# Fitting an antibody to a NIPSNAP domain

The target is a NIPSNAP domain-containing protein from Deltaproteobacteria bacterium RBG_16_71_12, possibly just one domain of it. The site spans helices, neighboring strands and a loop, mixing greasy side chains with charged ones.

Target: MYLITRTATLKNASITPKALGWAKEIAGYVNKNYPGFDVQVGLEMFGHARVHWSYSAPTLEKLETANAKLIQDQKYWAMIETAKEFWVDGSLKDTIVMVVP

Starting antibody Fv: VH: QVQLKESGPDLVQPSQTLSLTCTVSGFPVKKFYIHWVRQPPGKGLEWVGTLDFYGSTSYNSALKSRLSISRDTSKNQVFLKLSSLETEDTAMYYCTRVLGFFFVLLAMAYWGQGTSVTVSS VL: DIQMTQTTSSLSASLGDRVTFSCRASQDIENYLNWYQQKPDGTVKLLIFYASLLHSGVPSRFSGSGSGTDYSLTIANLEQEDFATYFCQQDDDYPLTFGSGTKLEIK

Structure prediction before any mutation:
């Protein structure tokens, strides 16, 4: 079991409502079309202006299989392309934790 | 099958501009981060720069004033331009692709064979 | 900038041995550490990413460990194809930086 969090830093305060709306929309799309990950969206409350997408997978191979399908998903990539102005360039980062049985 | 191939001149003169092309196949270049990495003869690997899937760039600070990385997504190509060449720019130049979208966006999972560039009078 | 240090420039070992490569970062890099193999012909392959995760197709005799500033790559049951140079590289922050590499020579 792996816990994965993707974070990105909000570019400024004025785009925050649009960025959160988009973050929820893309998480909802993934949850509907790629079931099993249960992607949740969070906003850091203090110290950092970051949005989190948190999810889990039983194996890294399952993540890789889903990623291969997602690369070919034109609707997903159309949503990604609309989000360029929400995030500080270079702020996208993944954190991966292996759950200890 | 994921492949990357670097091409360009093997010999250039100081003060000229180096132009390299990375031609990729097996994946759409617009959906992945691409790195350029170089290795001077007998030395270690040095990161040159990165192009993200939005087309934004991050550059090695020592090279930033002379460096331009760009792409043509319709041709599945990435370009490196390095101006005001010095003999220290002599190196093997590699283009690389990251693992994928979901995690560890920056690890260099796939490498081209490299192209040798000599900067000499 | 985050400096990556591989203090050992070369190691010698015999076939079947266990070898360990060390890498130190100038600051905590939170497991954002990758290991690469470069063969003598210049071919480079990713071995380990995120400190300890094995890249697809890499033999299980390779393993990565460490945290914070100190990281290691281990090869168990050394084989002839393992004769190569090994680089660590951090991807915690830009600019991305490599260690100077450790060359493995088979006795």
């Amino acid at each position: 079991m792996y816990l994965i969090t993707r974070t990105a830093t909000l570019k400024n305060a004025s785009i925050t409502p649009k960025a959160l709306g988009w973050a929820k929309e893309i998480a909802g799309y993934v949850n509907k079309n790629y079931p099993g990950f249960d992607v949740q969206v969070g906003l850091e409350m203090f110290g950092h202006a970051r949005v989190h997408w948190s999810y889990s997978a039983p194996t890294l191979e399952k993540l890789e299989t889903a990623n291969a399908k997602l690369i070919q998903d034109q609707k997903y990539w159309a949503m990604i392309e609309t989000a360029k102005e929400f995030w500080v360039d270079g702020s996208l980062k993944d954190t991966i934790v292996m759950v200890v049985p | 099958q994921v492949q990357l191939k670097e091409s360009g001149p093997d010999l250039v003169q100081p003060s000229q501009t180096l132009s390299l092309t990375c031609t990729v196949s097996g994946f759409p270049v617009k959906k992945f981060y691409i790195h350029w990495v170089r290795q001077p003869p007998g030395k270690g690997l040095e990161w040159v720069g990165t192009l993200d899937f939005y087309g934004s760039t991050s550059y090695n600070s020592a090279l930033k004033s002379r460096l331009s990385i760009s792409r043509d997504t319709s041709k599945n190509q990435v370009f490196l331009k390095l101006s005001s060449l010095e003999t220290e720019d002599t190196a093997m130049y590699y283009c690389t692709r990251v693992l994928g979208f979901f995690f560890v966006l920056l690890a260099m999972a796939y490498w081209g064979q490299g192209t040798s560039v000599t900067v000499s009078s | 900038d985050i400096q990556m240090t591989q203090t050992t420039s070369s190691l010698s070992a015999s076939l079947g041995d266990r070898v360990t490569f060390s890498c130190r970062a100038s600051q905590d890099i939170e497991n954002y550490l990758n290991w690469y193999q470069q063969k003598p012909d210049g071919t480079v392959k990713l071995l380990i990413f995120y400190a300890s995760l094995l890249h697809s197709g890499v033999p299980s005799r390779f393993s990565g460990s460490g945290s914070g500033t100190d990281y290691s790559l281990t090869i168990a049951n050394l084989e002839q194809e393992d004769f190569a140079t090994y680089f660590c590289q951090q991807d915690d922050d830009y600019p991305l930086t490599f260690g100077s590499g450790t060359k493995l020579e088979i006795k």

VH and VL mark the antibody's heavy and light chains, each numbered sequentially. Residues without a chain label belong to the target. Every structure and outcome here comes from computation, with nothing measured at the bench. Each trial is compared with the reference, the best design so far.

## 1. What does VH F53G do?

VH Phe53, in CDR-H2, rests against Trp77, Ile80 and Leu92.

Result: Glycine is expected to hurt badly, and no reliable pose emerges. Removing the ring probably leaves this hydrophobic patch uncovered and loosens the loop.

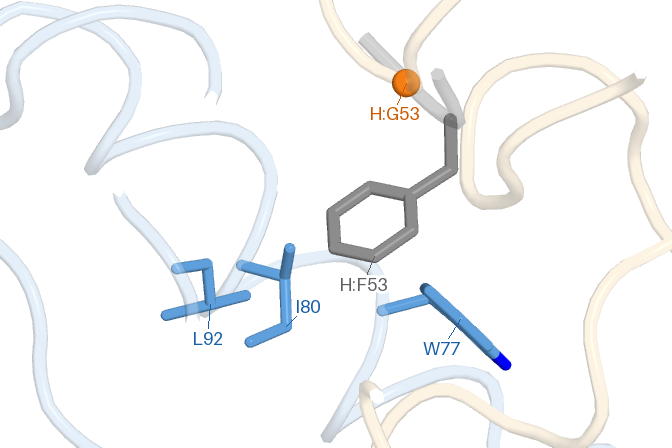
VH F53G near Trp77, Ile80 and Leu92, with the old side chain gray, the new one orange and target residues blue. Here and below, any dashes link polar atoms that lie close in one sampled model; the discussion ignores those that don't recur across predictions.

## 2. How does VH F53Y + VL L53Y fare?

VH Phe53 covers that same patch, while VL Leu53 contacts Leu60 and Ile96.

Result: The pair is expected to hurt greatly, leaving the binding geometry uncertain. Tyrosine's hydroxyl or bulk may sit poorly on these greasy surfaces, but either substitution could be responsible.

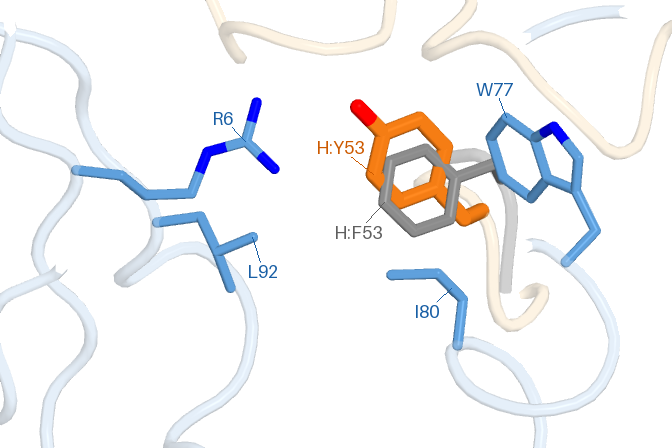
VH F53Y with Arg6, Trp77, Ile80 and Leu92.

## 3. What about VH F103M?

VH Phe103, in CDR-H3, lies against Leu63 and Ile96.

Result: Little change is expected, so the reference stands. Methionine reaches the same residues, suggesting that this spot takes hydrophobic bulk with or without a ring.

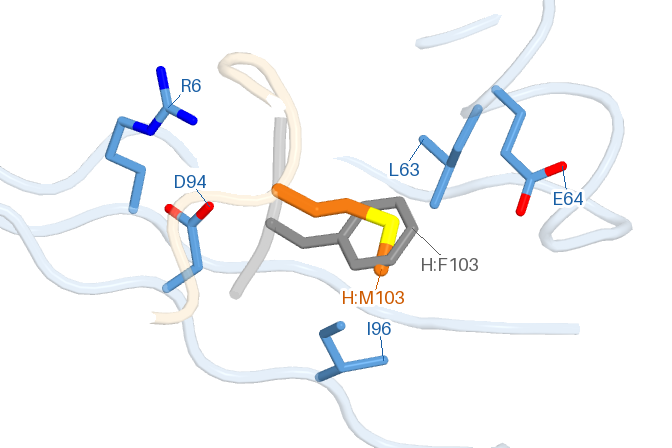
VH F103M among Arg6, Leu63, Glu64, Asp94 and Ile96.

## 4. What comes of VH F53L + VH F102I + VH L105S + VL Y50W?

Besides VH Phe53, this alters VH Phe102, which contacts Tyr55, Ala66, Asn67 and Leu70, and VH Leu105, which grazes Asp94. VL Tyr50 lies on Thr95 and Ile96, hydrogen-bonding to the latter's backbone.

Result: Together they are expected to hurt severely, with no dependable pose. Several packing surfaces change at once, so the cause is unresolved.

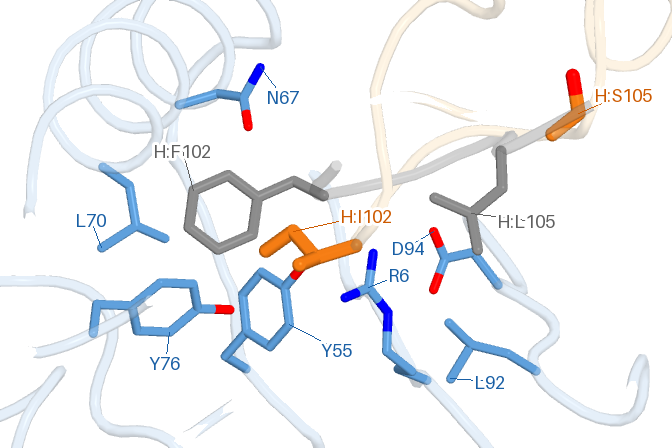
VH F102I + VH L105S, overlaid on the earlier design's pose, near Arg6, Tyr55, Leu70 and Asp94.

## 5. Does VH S56N matter?

VH Ser56 only brushes Lys84 and Asp89.

Result: The effect is expected to be neutral, and serine stays. Asparagine touches and hydrogen-bonds to Asp89, but at the rim such a bond may merely replace one with water.

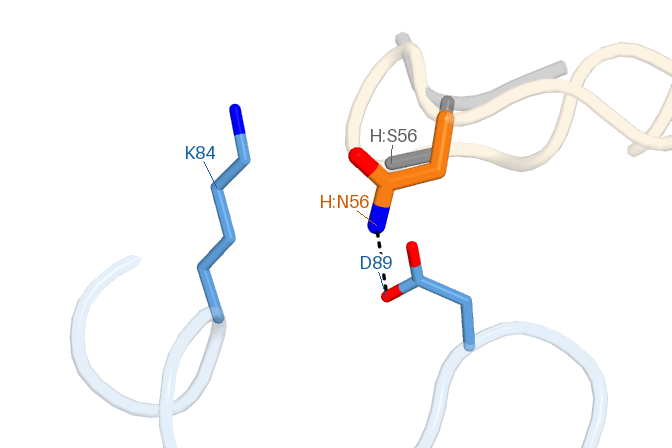
VH S56N beside Lys84 and Asp89.

## 6. What happens with VH F102R?

VH Phe102 sits among Tyr55, Ala66, Asn67 and Leu70, its backbone hydrogen-bonded to Arg6.

Result: Arginine is expected to hurt. It hydrogen-bonds to Tyr55 but loses Ala66, while VH Phe101 gains Ile71 and gives up its backbone bond to Asn67. Placing a positive charge in this largely nonpolar pocket near Arg6 is probably costly.

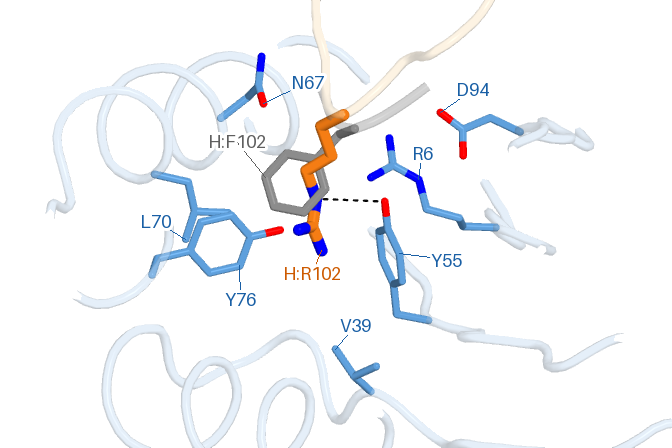
VH F102R with Arg6, Tyr55, Asn67 and Leu70.

## 7. What follows from VH Y54N?

VH Tyr54 leans on Ile80 and Lys84 and hydrogen-bonds to the Ile80 backbone.

Result: This is expected to hurt a great deal, and the antibody cannot be placed reliably. Asparagine is also polar, but likely too short to reproduce tyrosine's packing and bond.

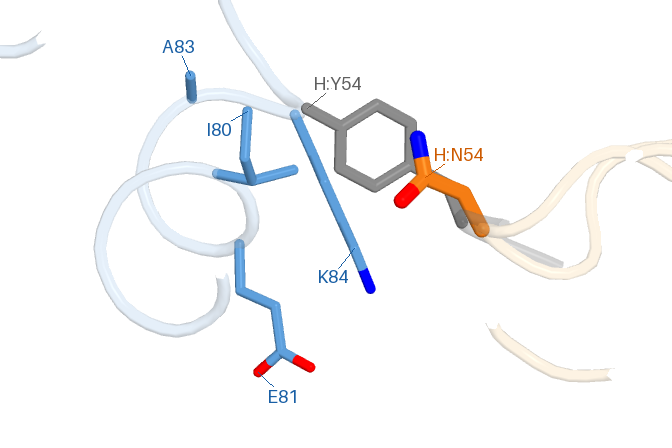
VH Y54N near Ile80, Glu81, Ala83 and Lys84.

## 8. How about VH F53I + VH F101D + VL L53V + VL D92E?

VH Phe53 and VL Leu53 cover their hydrophobic patches. VH Phe101 nestles against Arg6, Tyr76, Trp77 and Ile80, and VL Asp92 forms a salt bridge with Lys93.

Result: The set is expected to hurt heavily and yields no trustworthy pose. Aspartate among aromatic residues is a plausible culprit, though it is never tested alone.

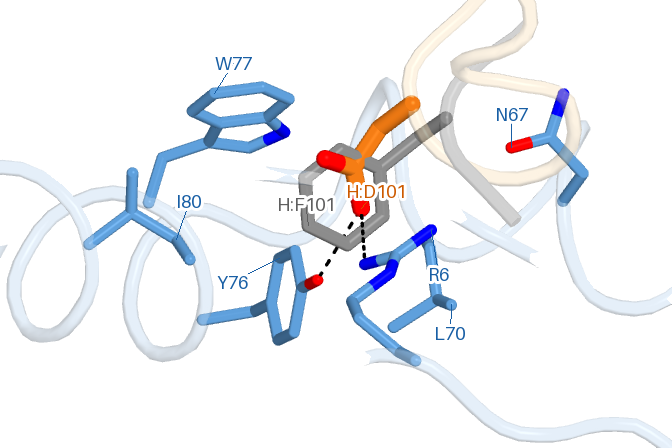
VH F101D with Arg6, Tyr76, Trp77 and Ile80.

## 9. What does VL D91H change?

VL Asp91, in CDR-L3, has no consistent contact with the target.

Result: Histidine is expected to hurt. It makes no steady contact either, yet hydrogen bonds disappear from VH Val104 to Asp94 and from VL Tyr50 to Ile96. Its larger ring may nudge neighboring loops.

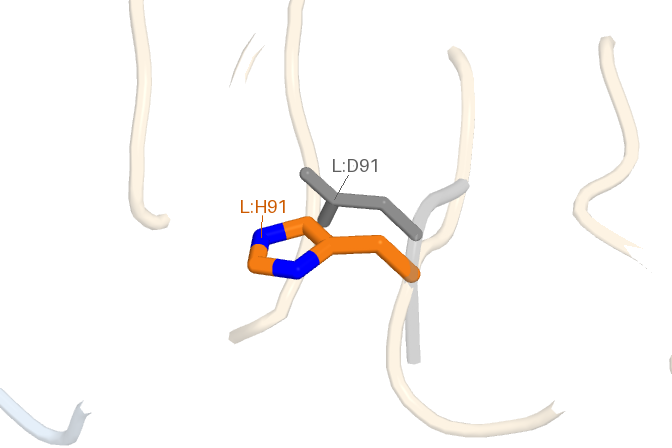
VL D91H, with no target residue close enough to draw.

## 10. Where does VL Y94L lead?

VL Tyr94 just skims Gly90 in the target's loop.

Result: The swap is expected to hurt. Leucine loses that contact and VH Val104 loses its bond to Asp94, although VH Tyr54 picks up Glu81. The tyrosine may help support the surrounding loops.

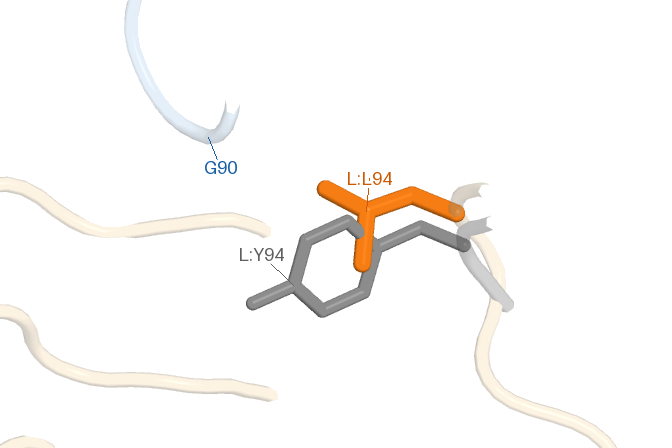
VL Y94L beside Gly90.

## 11. How does VH P28V + VH K30D + VH S56E + VH F103W play out?

VH Pro28 touches Ile71, and VH Lys30 forms a salt bridge with Glu81. VH Ser56 sits near Lys84 and Asp89, and VH Phe103 contacts Leu63 and Ile96.

Result: This combination is expected to hurt. VH Trp103 adds Glu64 and VH Glu56 pairs with Lys84, but VH Val28 loses Ile71. The new acids also approach like charges, VH Asp30 near Glu81 and VH Glu56 near Asp89, so repulsion may outweigh the gains.

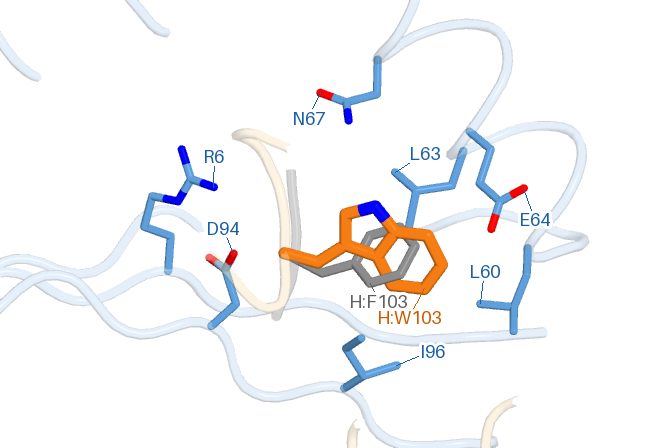
VH F103W with Leu63, Glu64, Asp94 and Ile96.

## 12. What is the effect of VH F102L?

VH Phe102 occupies the pocket formed by Tyr55, Ala66, Asn67 and Leu70.

Result: No real difference is expected, and phenylalanine stays. Leucine still contacts Ala66, Asn67 and Leu70, while its backbone bonding shifts from Arg6 to Tyr55 and Asn67. Set beside arginine, this suggests that nonpolar character matters more than the ring.

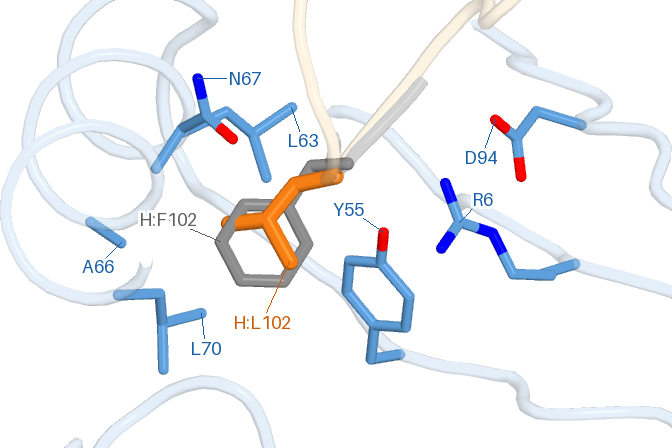
VH F102L with Arg6, Tyr55, Ala66, Asn67 and Leu70.

## 13. What does VH S58M do?

VH Ser58, in CDR-H2, makes no lasting contact with the target.

Result: Methionine is expected to help, and this becomes the reference. It reaches Gly90, VL Tyr94 settles there too, and VH Ser56 hydrogen-bonds to Asp89. The longer side chain probably fills space beside the target's loop.

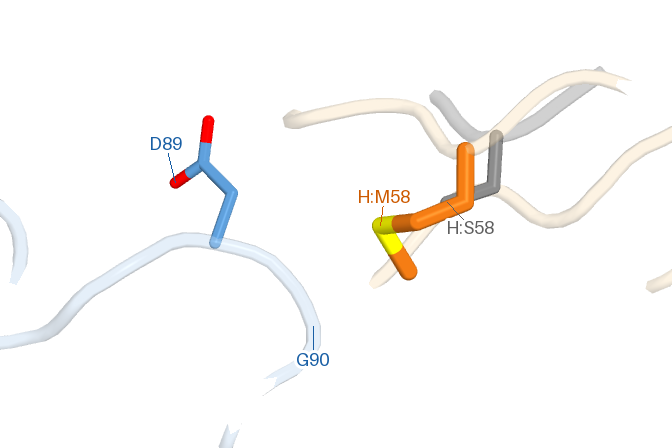
VH S58M near Asp89 and Gly90.

## 14. How does VH L105R + VL Y32D turn out?

In the new reference, VH Leu105 rests on Leu92. VL Tyr32 lies against Lys93 and hydrogen-bonds to Thr95 and the Asp94 backbone.

Result: These are expected to hurt and are dropped. VL Asp32 forms a salt bridge with Lys93, but tyrosine's bonds are gone, and VH Arg105 only grazes Lys93 and Asp94. The charge pair apparently cannot repay the lost fit.

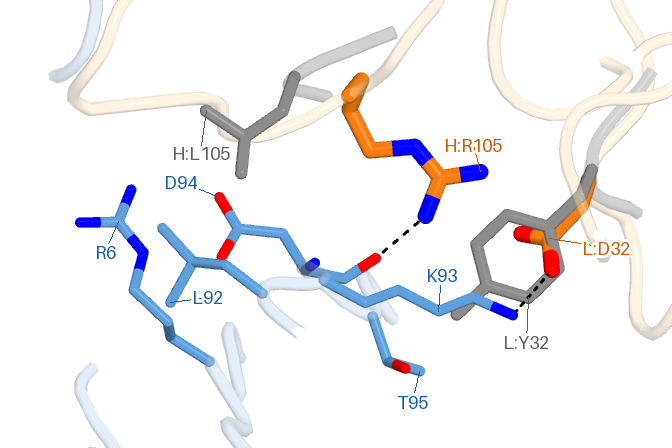
VH L105R + VL Y32D with Leu92, Lys93, Asp94 and Thr95.

## 15. What comes of VH F103L + VH V104F?

VH Phe103 now contacts Leu63, while VH Val104 hardly reaches Asp94.

Result: The pair is expected to help, and both join VH Met58 in the reference. VH Leu103 touches Leu63 and Ile96. VH Phe104 covers Leu92 and bonds backbone to backbone with Asp94. Redistributing bulk may seat CDR-H3 better along the strand, though neither substitution is isolated.

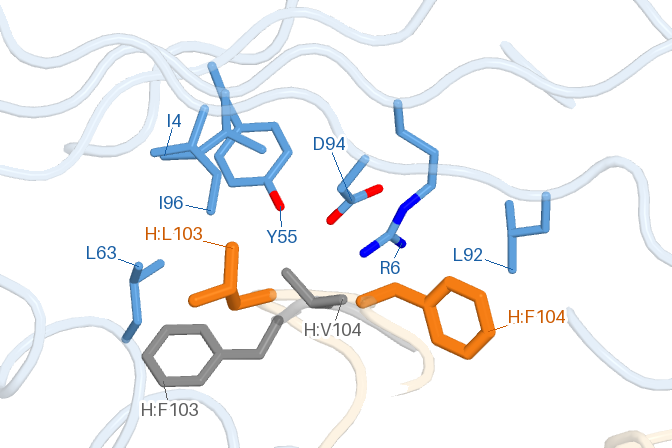
VH F103L + VH V104F with Leu63, Leu92, Asp94 and Ile96.

## 16. What about VH F32Y + VH V98D + VL H55Q + VL D91S?

VH Phe32 contacts Ile71. The other three positions have no stable target contact.

Result: The group is expected to help and is kept. VH Tyr32 only brushes Ile71, and the others still make no steady contact. CDR-H3 shifts, gaining Glu64 and Ile4 while VH Phe101 loses its bond to Asn67. The contacts do not clearly explain the improvement.

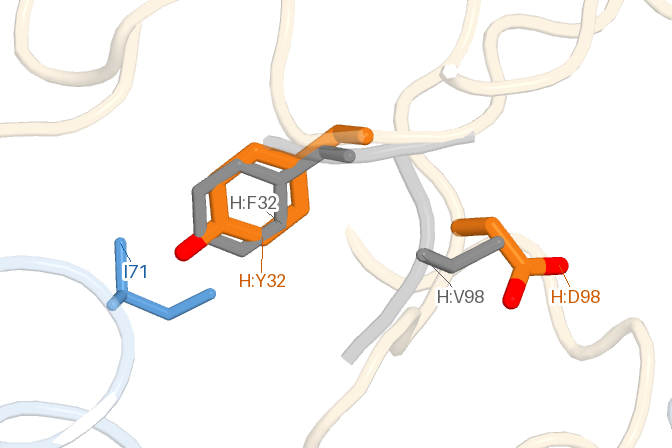
VH F32Y + VH V98D, with Ile71.

## What the target wants

The best design combines trials 13, 15 and 16. It is predicted to be far better than the start, with a confidently modelled interface.

Final design: VH: QVQLKESGPDLVQPSQTLSLTCTVSGFPVKKYYIHWVRQPPGKGLEWVGTLDFYGSTMYNSALKSRLSISRDTSKNQVFLKLSSLETEDTAMYYCTRDLGFFLFLLAMAYWGQGTSVTVSS VL: DIQMTQTTSSLSASLGDRVTFSCRASQDIENYLNWYQQKPDGTVKLLIFYASLLQSGVPSRFSGSGSGTDYSLTIANLEQEDFATYFCQQSDDYPLTFGSGTKLEIK

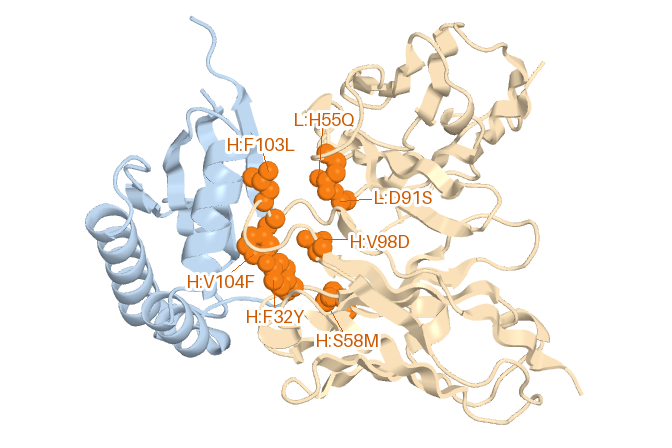
The final complex, target pale blue and antibody pale orange, with side chains that differ from the start as orange spheres.

The predictions favor a hydrophobic center. VH Phe53 and VH Phe101 cover Trp77 and Ile80, and VH Tyr54 adds packing and a bond to the helix backbone. Every variant replacing VH Phe53 fares much worse, although only glycine is tried alone. VH 102 and 103 accept other nonpolar side chains, and the favored pairing of VH Leu103 with VH Phe104 spans Leu63, Ile96 and Leu92.

Along the strand from Lys93 to Ile96, the favored design keeps hydrogen bonds from VL Tyr32, VL Tyr50 and the VH Phe104 backbone. At the rim, VH Lys30 pairs with Glu81 and VL Asp92 with Lys93. Methionine is favored at VH 58, though its Gly90 contact does not persist in the final model.

The predictions argue against shrinking VH Tyr54 or VL Tyr94, putting arginine at VH 102, or placing histidine at VL 91. More tentatively, they discourage acids facing Glu81 or Asp89, and trading a well-fitted aromatic ring for a salt bridge.